Side-chain substitutions in a minibinder against a RelE/ParE family toxin

The target was a type II toxin-antitoxin system RelE/ParE family toxin from Paenibacillaceae: MNDVVFYETANGNSEVRKFIQDHNNKAVKGNKNSIALLDSFLYAVERYLDGMPHSSPLRKGVFELRFKLYRITYFIFNEKIVLLTVFRKKTKETPNQEIERAEERSKDWVRRCGK

The starting design was a minibinder of 84 residues: NGNTPAEIKRDFREAIREVRKAEILLELAKQEPSFAALMAAMIGRAEREVAKFERKNGIKIYPLFEGRIAFLKRELKKIIEENA

Folding the sequences together gives this model.
């Protein structure tokens, strides 16, 4: 079973962790939209692990998970699913800027955690 | 209107999925202990879905998940204690 981890900057900041934390805080208080969003996120990760993905390749080893109106980009490193960026989908195609952000973070992760 | 083989298979996949979602959340909670409350809720949900399957279909599947659920509960306890 592959582990799931948040990408973090050298300072320990993580865009994806903060996004999930913010919705977790709302879900604990009963926010129905946040409960559904967290459930759909966990479902998307589970479908990937089960081999029936709610995800698609983007380029250069970067993929995106799809859940509700959101996308999380990720890559696979040392048999872990590394969650890189999160954004709200506004168009059918993932913007090049989001793919570039994800690629930059994947390279940063390999450099710092590839030792 | 009963429990067809296709419906039983679908219901079983739903029960497995809830256990797997709790296991995914465990990995994230190791990185972020504030997810402990959500993890507790997800373990309970997984137990309820397994029980629901058994009541609806008359098939005992809890033993297939018992060890995994016990493991999740032990790991949750560690997370809570380590962040107390």

The site had a hydrophobic middle, where target strand residues Val4 and Phe6 met target helix residues Phe41, Leu42 and Val45. Along that helical stretch lay the acidic Asp39, Glu46 and Asp50, while target Arg17, Ile20, Gln21 and Asn24 formed a flank of mixed character. The binder laid its first helix across the middle and reached the flank with the following loop and the start of its second helix. Nothing was measured at the bench: all structures and effects on binding are computed predictions. Each design was made by substitution in the working design, the best binder up to that point, and compared with it.

R20P ranked worse than the start. Binder Arg20, in the first helix, had rested against target Glu46 and formed salt bridges with it and Asp50. The proline variant could not be placed reliably on the target. Proline removes the charge, but it also lacks the backbone amide hydrogen that a helix needs, so distortion of the helix may have been the greater cost.

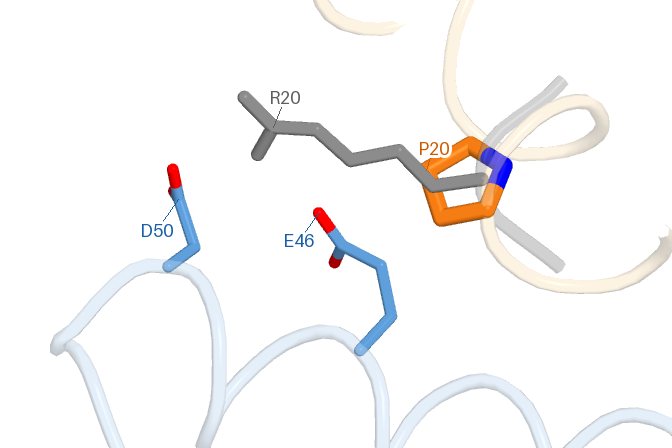
R20P, laid onto the earlier design's pose, with the old side chain in gray, the new one in orange, and target Glu46 and Asp50 in blue. The close-ups each come from a single predicted structure, whose polar contacts are dashed; the text counts only contacts that most of the models share.

K21L was predicted to be deleterious. Lys21, on the binder's first helix, had paired its amine with target Asp39 while lying against target Leu42. Leucine could in principle supply the nonpolar contact but not the salt bridge, and the model found no dependable arrangement for this complex.

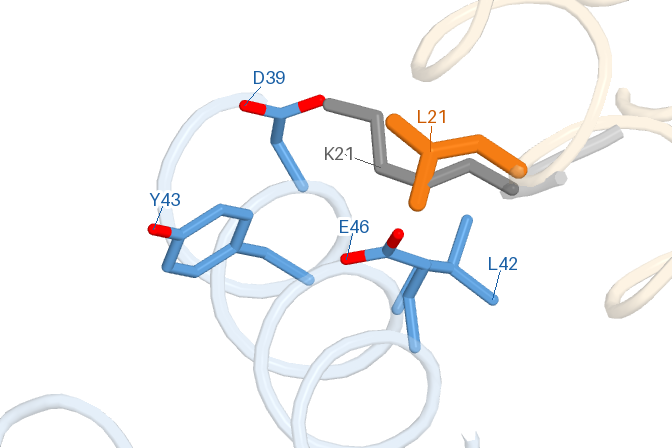
K21L with target Asp39, Leu42, Tyr43 and Glu46.

The design carrying L28Y was inferior by the score. Binder Leu28 projected from the first helix into the hydrophobic patch of target Val4, Phe6 and Phe41. With tyrosine, the binder's placement became uncertain. A rigid ring tipped with a hydroxyl was probably a poor match for a nonpolar space that accommodated leucine.

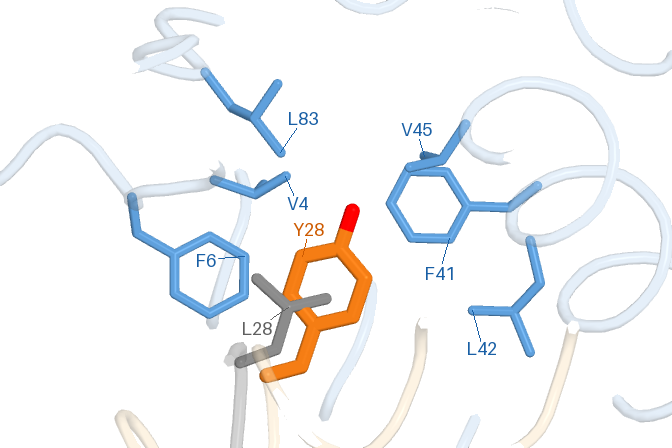
L28Y among target Val4, Phe6, Phe41, Leu42, Val45 and Leu83.

K21E ranked worse, leaving the start as the working design. No trustworthy pose emerged, but in the original arrangement the glutamate would have faced target Asp39, turning an attraction into a repulsion. Since both a neutral and an acidic replacement lost ground, the positive charge of binder Lys21 appeared to matter.

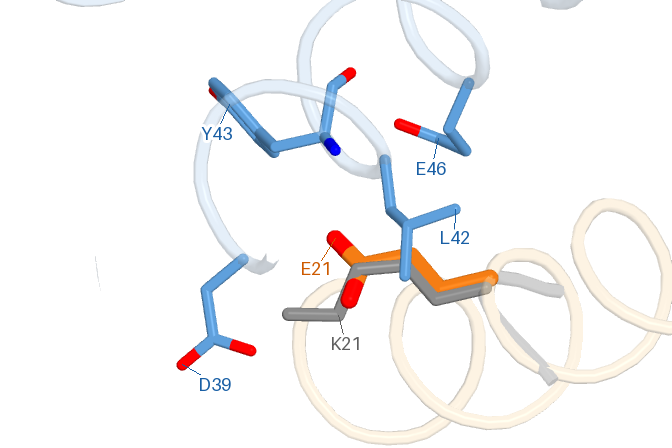
K21E with target Asp39, Leu42, Tyr43 and Glu46.

I16R was predicted to be beneficial and entered the working design. Neither isoleucine nor arginine at this first-helix position made a consistent contact with the target. Farther along, binder Gln31 gained a hydrogen bond to the backbone of target Val4. Extra positive charge may have suited the acidic side of the site, but the contacts at position 16 did not explain the gain.

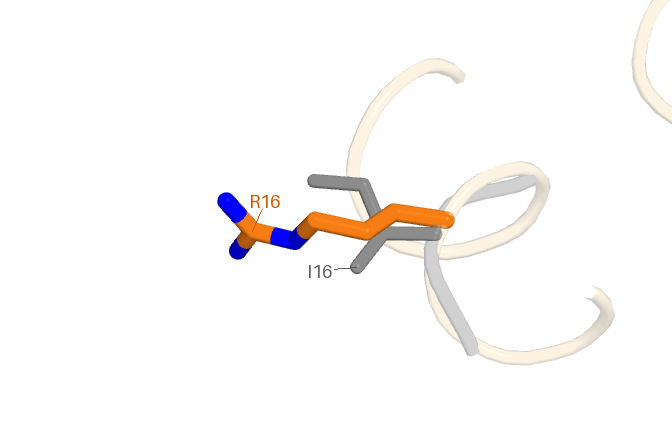
I16R on the binder, with no target residue near enough to be drawn.

F35L ranked far better and was carried forward alongside I16R. In the binder's second helix, Phe35 had touched target Phe6, Ile20, Gln21 and Asn24, whereas Leu35 met only Ile20 and Asn24. The smaller, more flexible side chain may have let the helix settle more comfortably against the flank. A longer list of contacts does not necessarily mean a better fit.

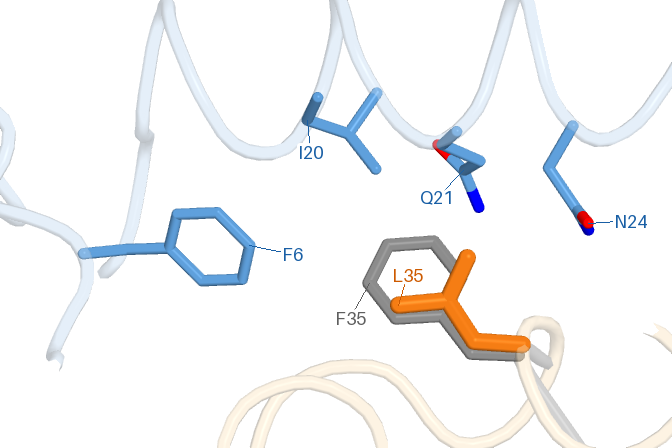
F35L beside target Phe6, Ile20, Gln21 and Asn24.

With L35K, the design was far inferior by the score. Binder Leu35 had covered target Ile20 and Asn24, and the lysine variant had no well-defined position on the target. A likely reason is that a charged amine is costly to pull out of water and press against a nonpolar side chain such as that of Ile20.

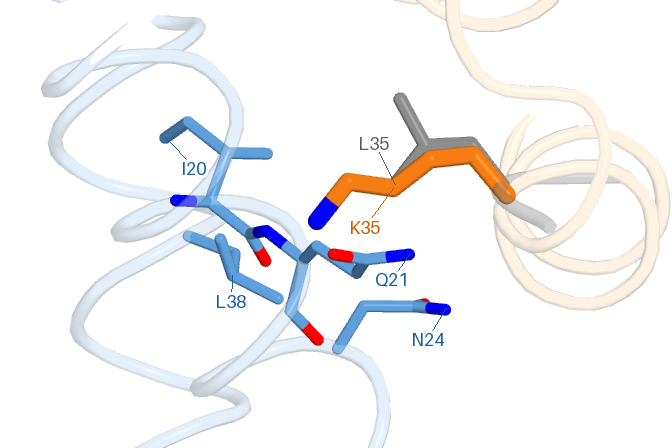
L35K, laid onto the earlier design's pose, with target Ile20, Gln21, Asn24 and Leu38.

L28A was predicted to be strongly deleterious. Alanine's methyl group could hardly fill the space that binder Leu28 occupied against target Val4, Phe6 and Phe41, and the complex was no longer modelled with confidence. Read together with the tyrosine result, this suggested that the patch needed a nonpolar side chain of intermediate size.

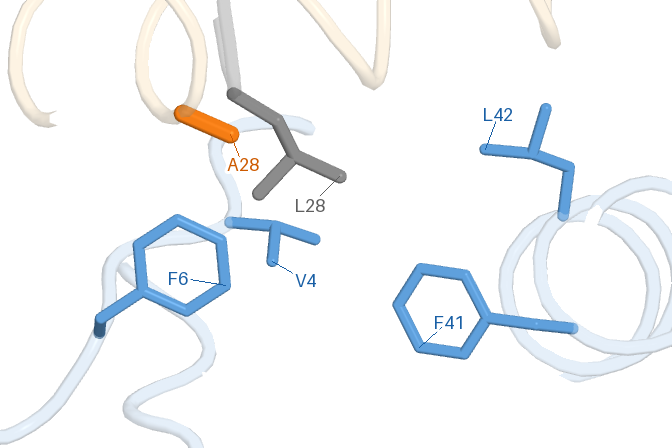
L28A facing target Val4, Phe6, Phe41 and Leu42.

E27H was predicted to be neutral and was not kept. Binder Glu27, in the first helix, had only grazed target Asn2, Asp3 and Val4. Histidine lay against Asp3 and Val4 and formed hydrogen bonds to Asp3 and the Val4 backbone, while binder Glu23 gained contact with target Met1. Hydrogen bonds at the rim of an interface often just replace those made with water, which may be why these brought no advantage.

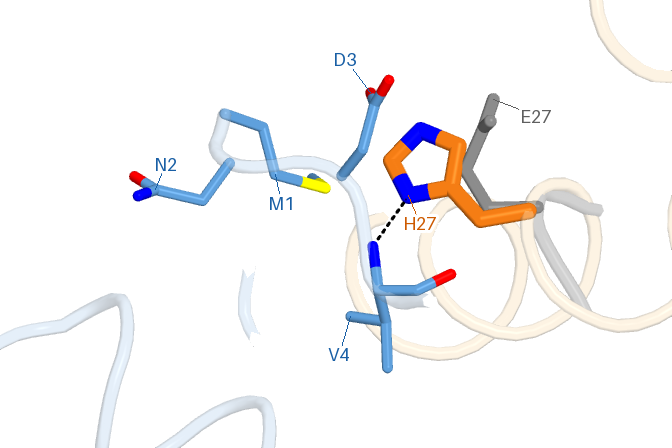
E27H near target Met1, Asn2, Asp3 and Val4.

Made together, I24L and L28M ranked far worse. Binder Ile24, in the first helix, had sat against target Leu42, Val45, Glu46 and Leu49; leucine there exchanged the Leu42 contact for one with target Met1. Binder Met28 kept the same partners as Leu28. Both substitutions preserved hydrophobicity, so the loss pointed to a sensitivity to shape, though it could not be assigned to either alone.

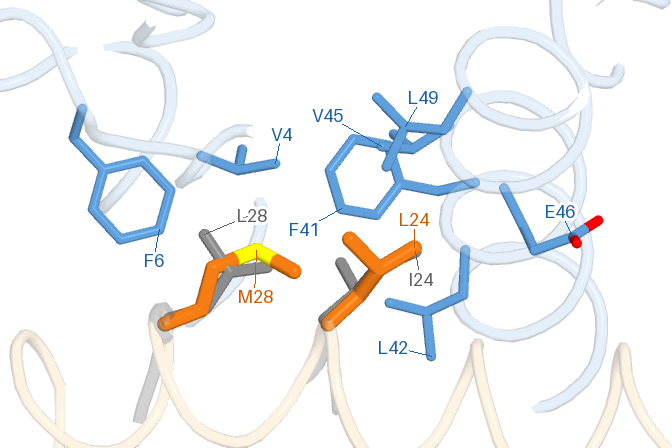
I24L and L28M with target Val4, Phe6, Phe41, Leu42, Val45, Glu46 and Leu49.

M42Q left the ranking about the same, and the working design kept its methionine. Binder Met42, in the second helix, had only brushed target Leu42, and glutamine made similarly faint contact with target Asp39 and Leu42. Binder Lys21 lost a contact with target Glu46 at no evident cost. Position 42 seemed peripheral enough to accept a polar side chain of similar length.

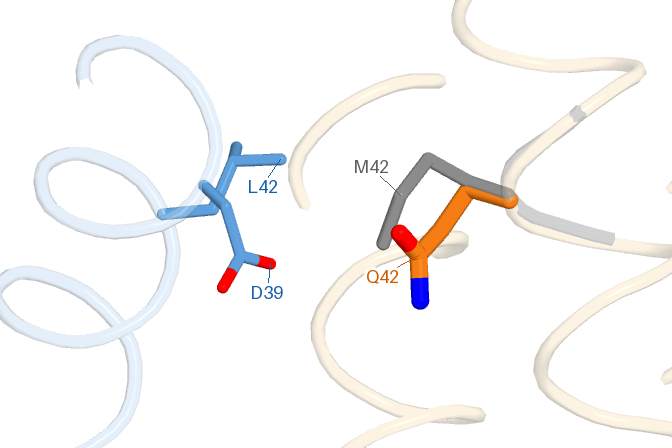
M42Q near target Asp39 and Leu42.

The pair R20Y and R45H was far inferior by the score. Binder Tyr20 still leaned on target Glu46 but lacked the salt bridges that arginine had made to Glu46 and Asp50. In the second helix, binder Arg45 had bridged to target Asp39, whereas histidine made no lasting contact. The lost charges, the bulky ring or both could have been responsible; this design did not separate them.

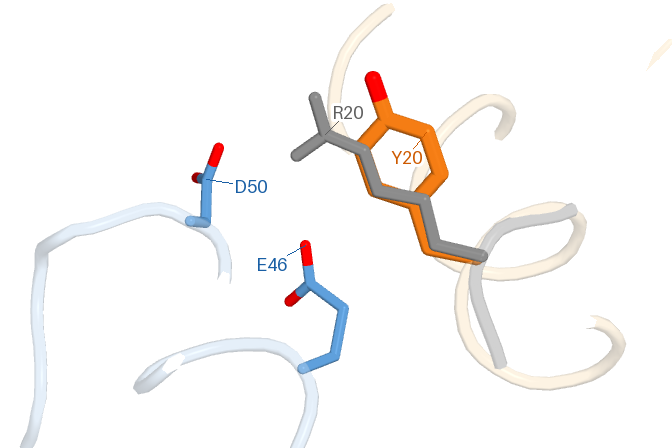
R20Y with target Glu46 and Asp50.

R17F ranked far worse. Binder Arg17, in the first helix, had lain along target Tyr43 and Glu46 and formed a salt bridge with the latter. Phenylalanine touched the same residues without the bridge, and binder Lys21 lost its contact with Glu46. The ring may have shielded that carboxylate from water while offering it no polar partner.

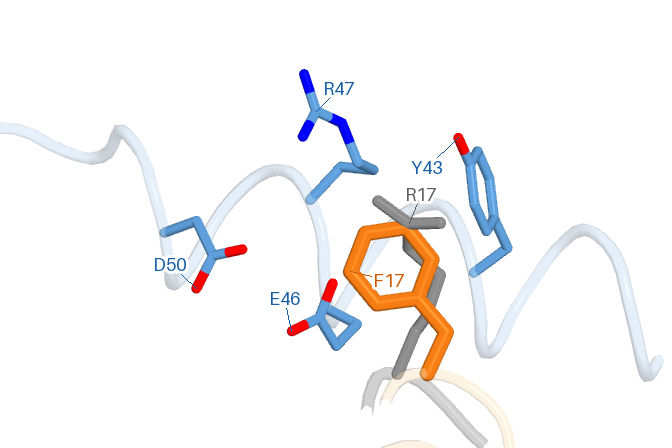
R17F beside target Tyr43, Glu46, Arg47 and Asp50.

The combination of R17A and E27S was superior by the score, and both joined the working design. Binder Ala17 touched only target Glu46, giving up the salt bridge and the Tyr43 contact, while binder Ser27 skimmed target Asp3 and Val4. Binder Lys21 now reached target Tyr43 and binder Glu23 met target Met1, although binder Arg13 came near the like-charged target Arg47. Smaller side chains may have allowed closer seating, and serine removed a negative charge near Asp3. Neither substitution could be credited alone, but the salt bridge from position 17 was evidently dispensable here.

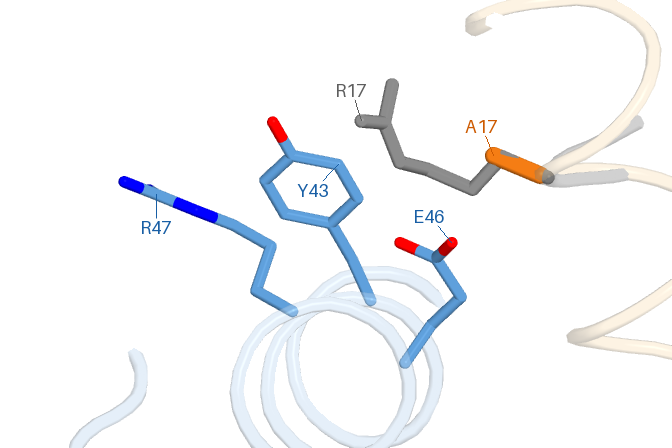
R17A beside target Tyr43, Glu46 and Arg47.

R20T with R45L was predicted to be neutral, so both arginines stayed. Binder Thr20 remained against target Glu46 without the salt bridges to Glu46 and Asp50, and binder Leu45 had no steady contact in place of the bridge to target Asp39. These bridges were therefore not essential in this working design. The earlier losses involving these positions may have owed more to the residues introduced than to the charges removed, though the surrounding sequence had also changed.

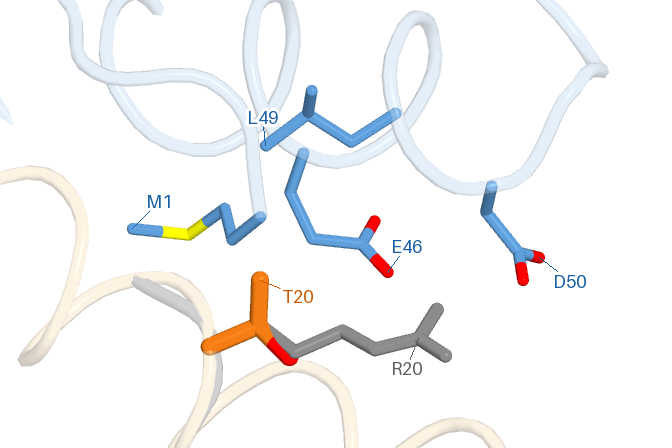
R20T with target Met1, Glu46, Leu49 and Asp50.

A17Y was predicted to be strongly deleterious. Tyrosine reached target Tyr43 as well as Glu46, while binder Lys21 lost its own contact with Tyr43. Binder Arg20 gained contact with target Asp50, and binder Arg13 was no longer close to target Arg47, but neither change rescued the design. As with phenylalanine, an aromatic ring at position 17 seemed to interfere with the seating of Lys21, one helical turn away.

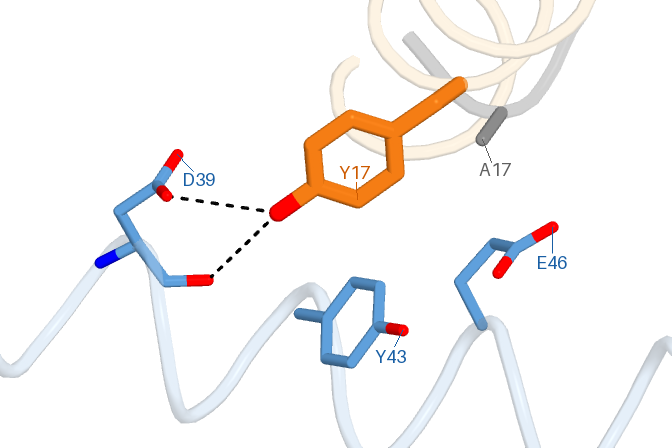
A17Y with target Asp39, Tyr43 and Glu46.

I24F ranked far worse. Binder Ile24 had nestled among target Met1, Leu42, Val45, Glu46 and Leu49. Phenylalanine gained target Val4 but lost Met1 and Leu42. The Leu42 contact had also disappeared in the design containing I24L, which suggested that isoleucine's compact, beta-branched shape suited this surface particularly well.

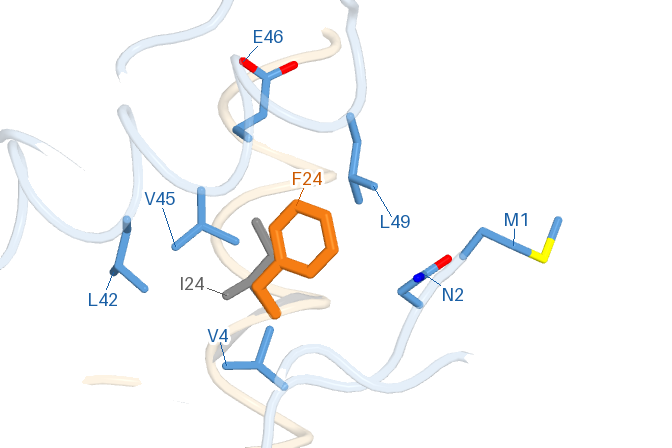
I24F among target Met1, Asn2, Val4, Leu42, Val45, Glu46 and Leu49.

The best design overall carried I16R, R17A, E27S and F35L, ranked far better than the start, and had a confidently predicted interface. Its sequence was: NGNTPAEIKRDFREARAEVRKAEILLSLAKQEPSLAALMAAMIGRAEREVAKFERKNGIKIYPLFEGRIAFLKRELKKIIEENA

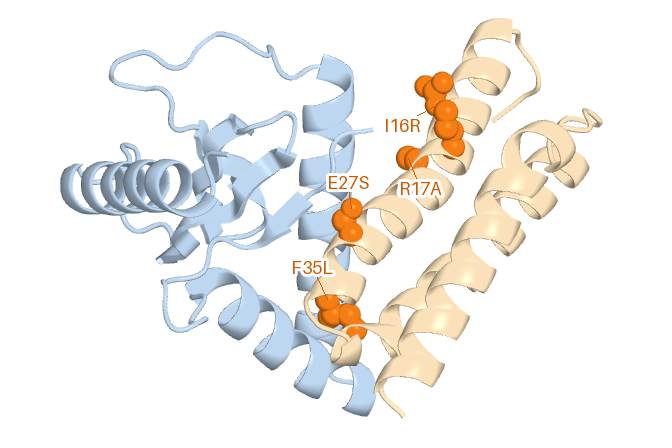
The whole final complex, with the target in pale blue, the binder in pale orange and the side chains that differ from the start as orange spheres.

For this target, the predictions favored a core of closely fitted aliphatic side chains: binder Ile24 against target Leu42, Val45 and Leu49, binder Leu28 against target Val4, Phe6 and Phe41, and binder Leu35 against target Ile20 and Asn24. They also favored lysine at binder position 21, where it could pair with target Asp39 while lying along Leu42 and Tyr43. Binder Gln31 hydrogen-bonded to the backbone of target Val4 and Phe6, and binder Glu32 paired with target Arg17 and Gln21, but neither was varied, so their importance remained untested.

Around that core, the predictions favored arginine at binder position 16 and, as a pair, small residues at 17 and 27. They tolerated glutamine at 42, and threonine at 20 together with leucine at 45. The choices to avoid were aromatic rings at binder positions 17, 24, 28 and 35, alanine at 28, lysine at 35, proline at 20 and loss of the positive charge at 21, as well as the combinations I24L with L28M and R20Y with R45H. On the whole, side-chain fit appeared to count for more than the accumulation of salt bridges and hydrogen bonds.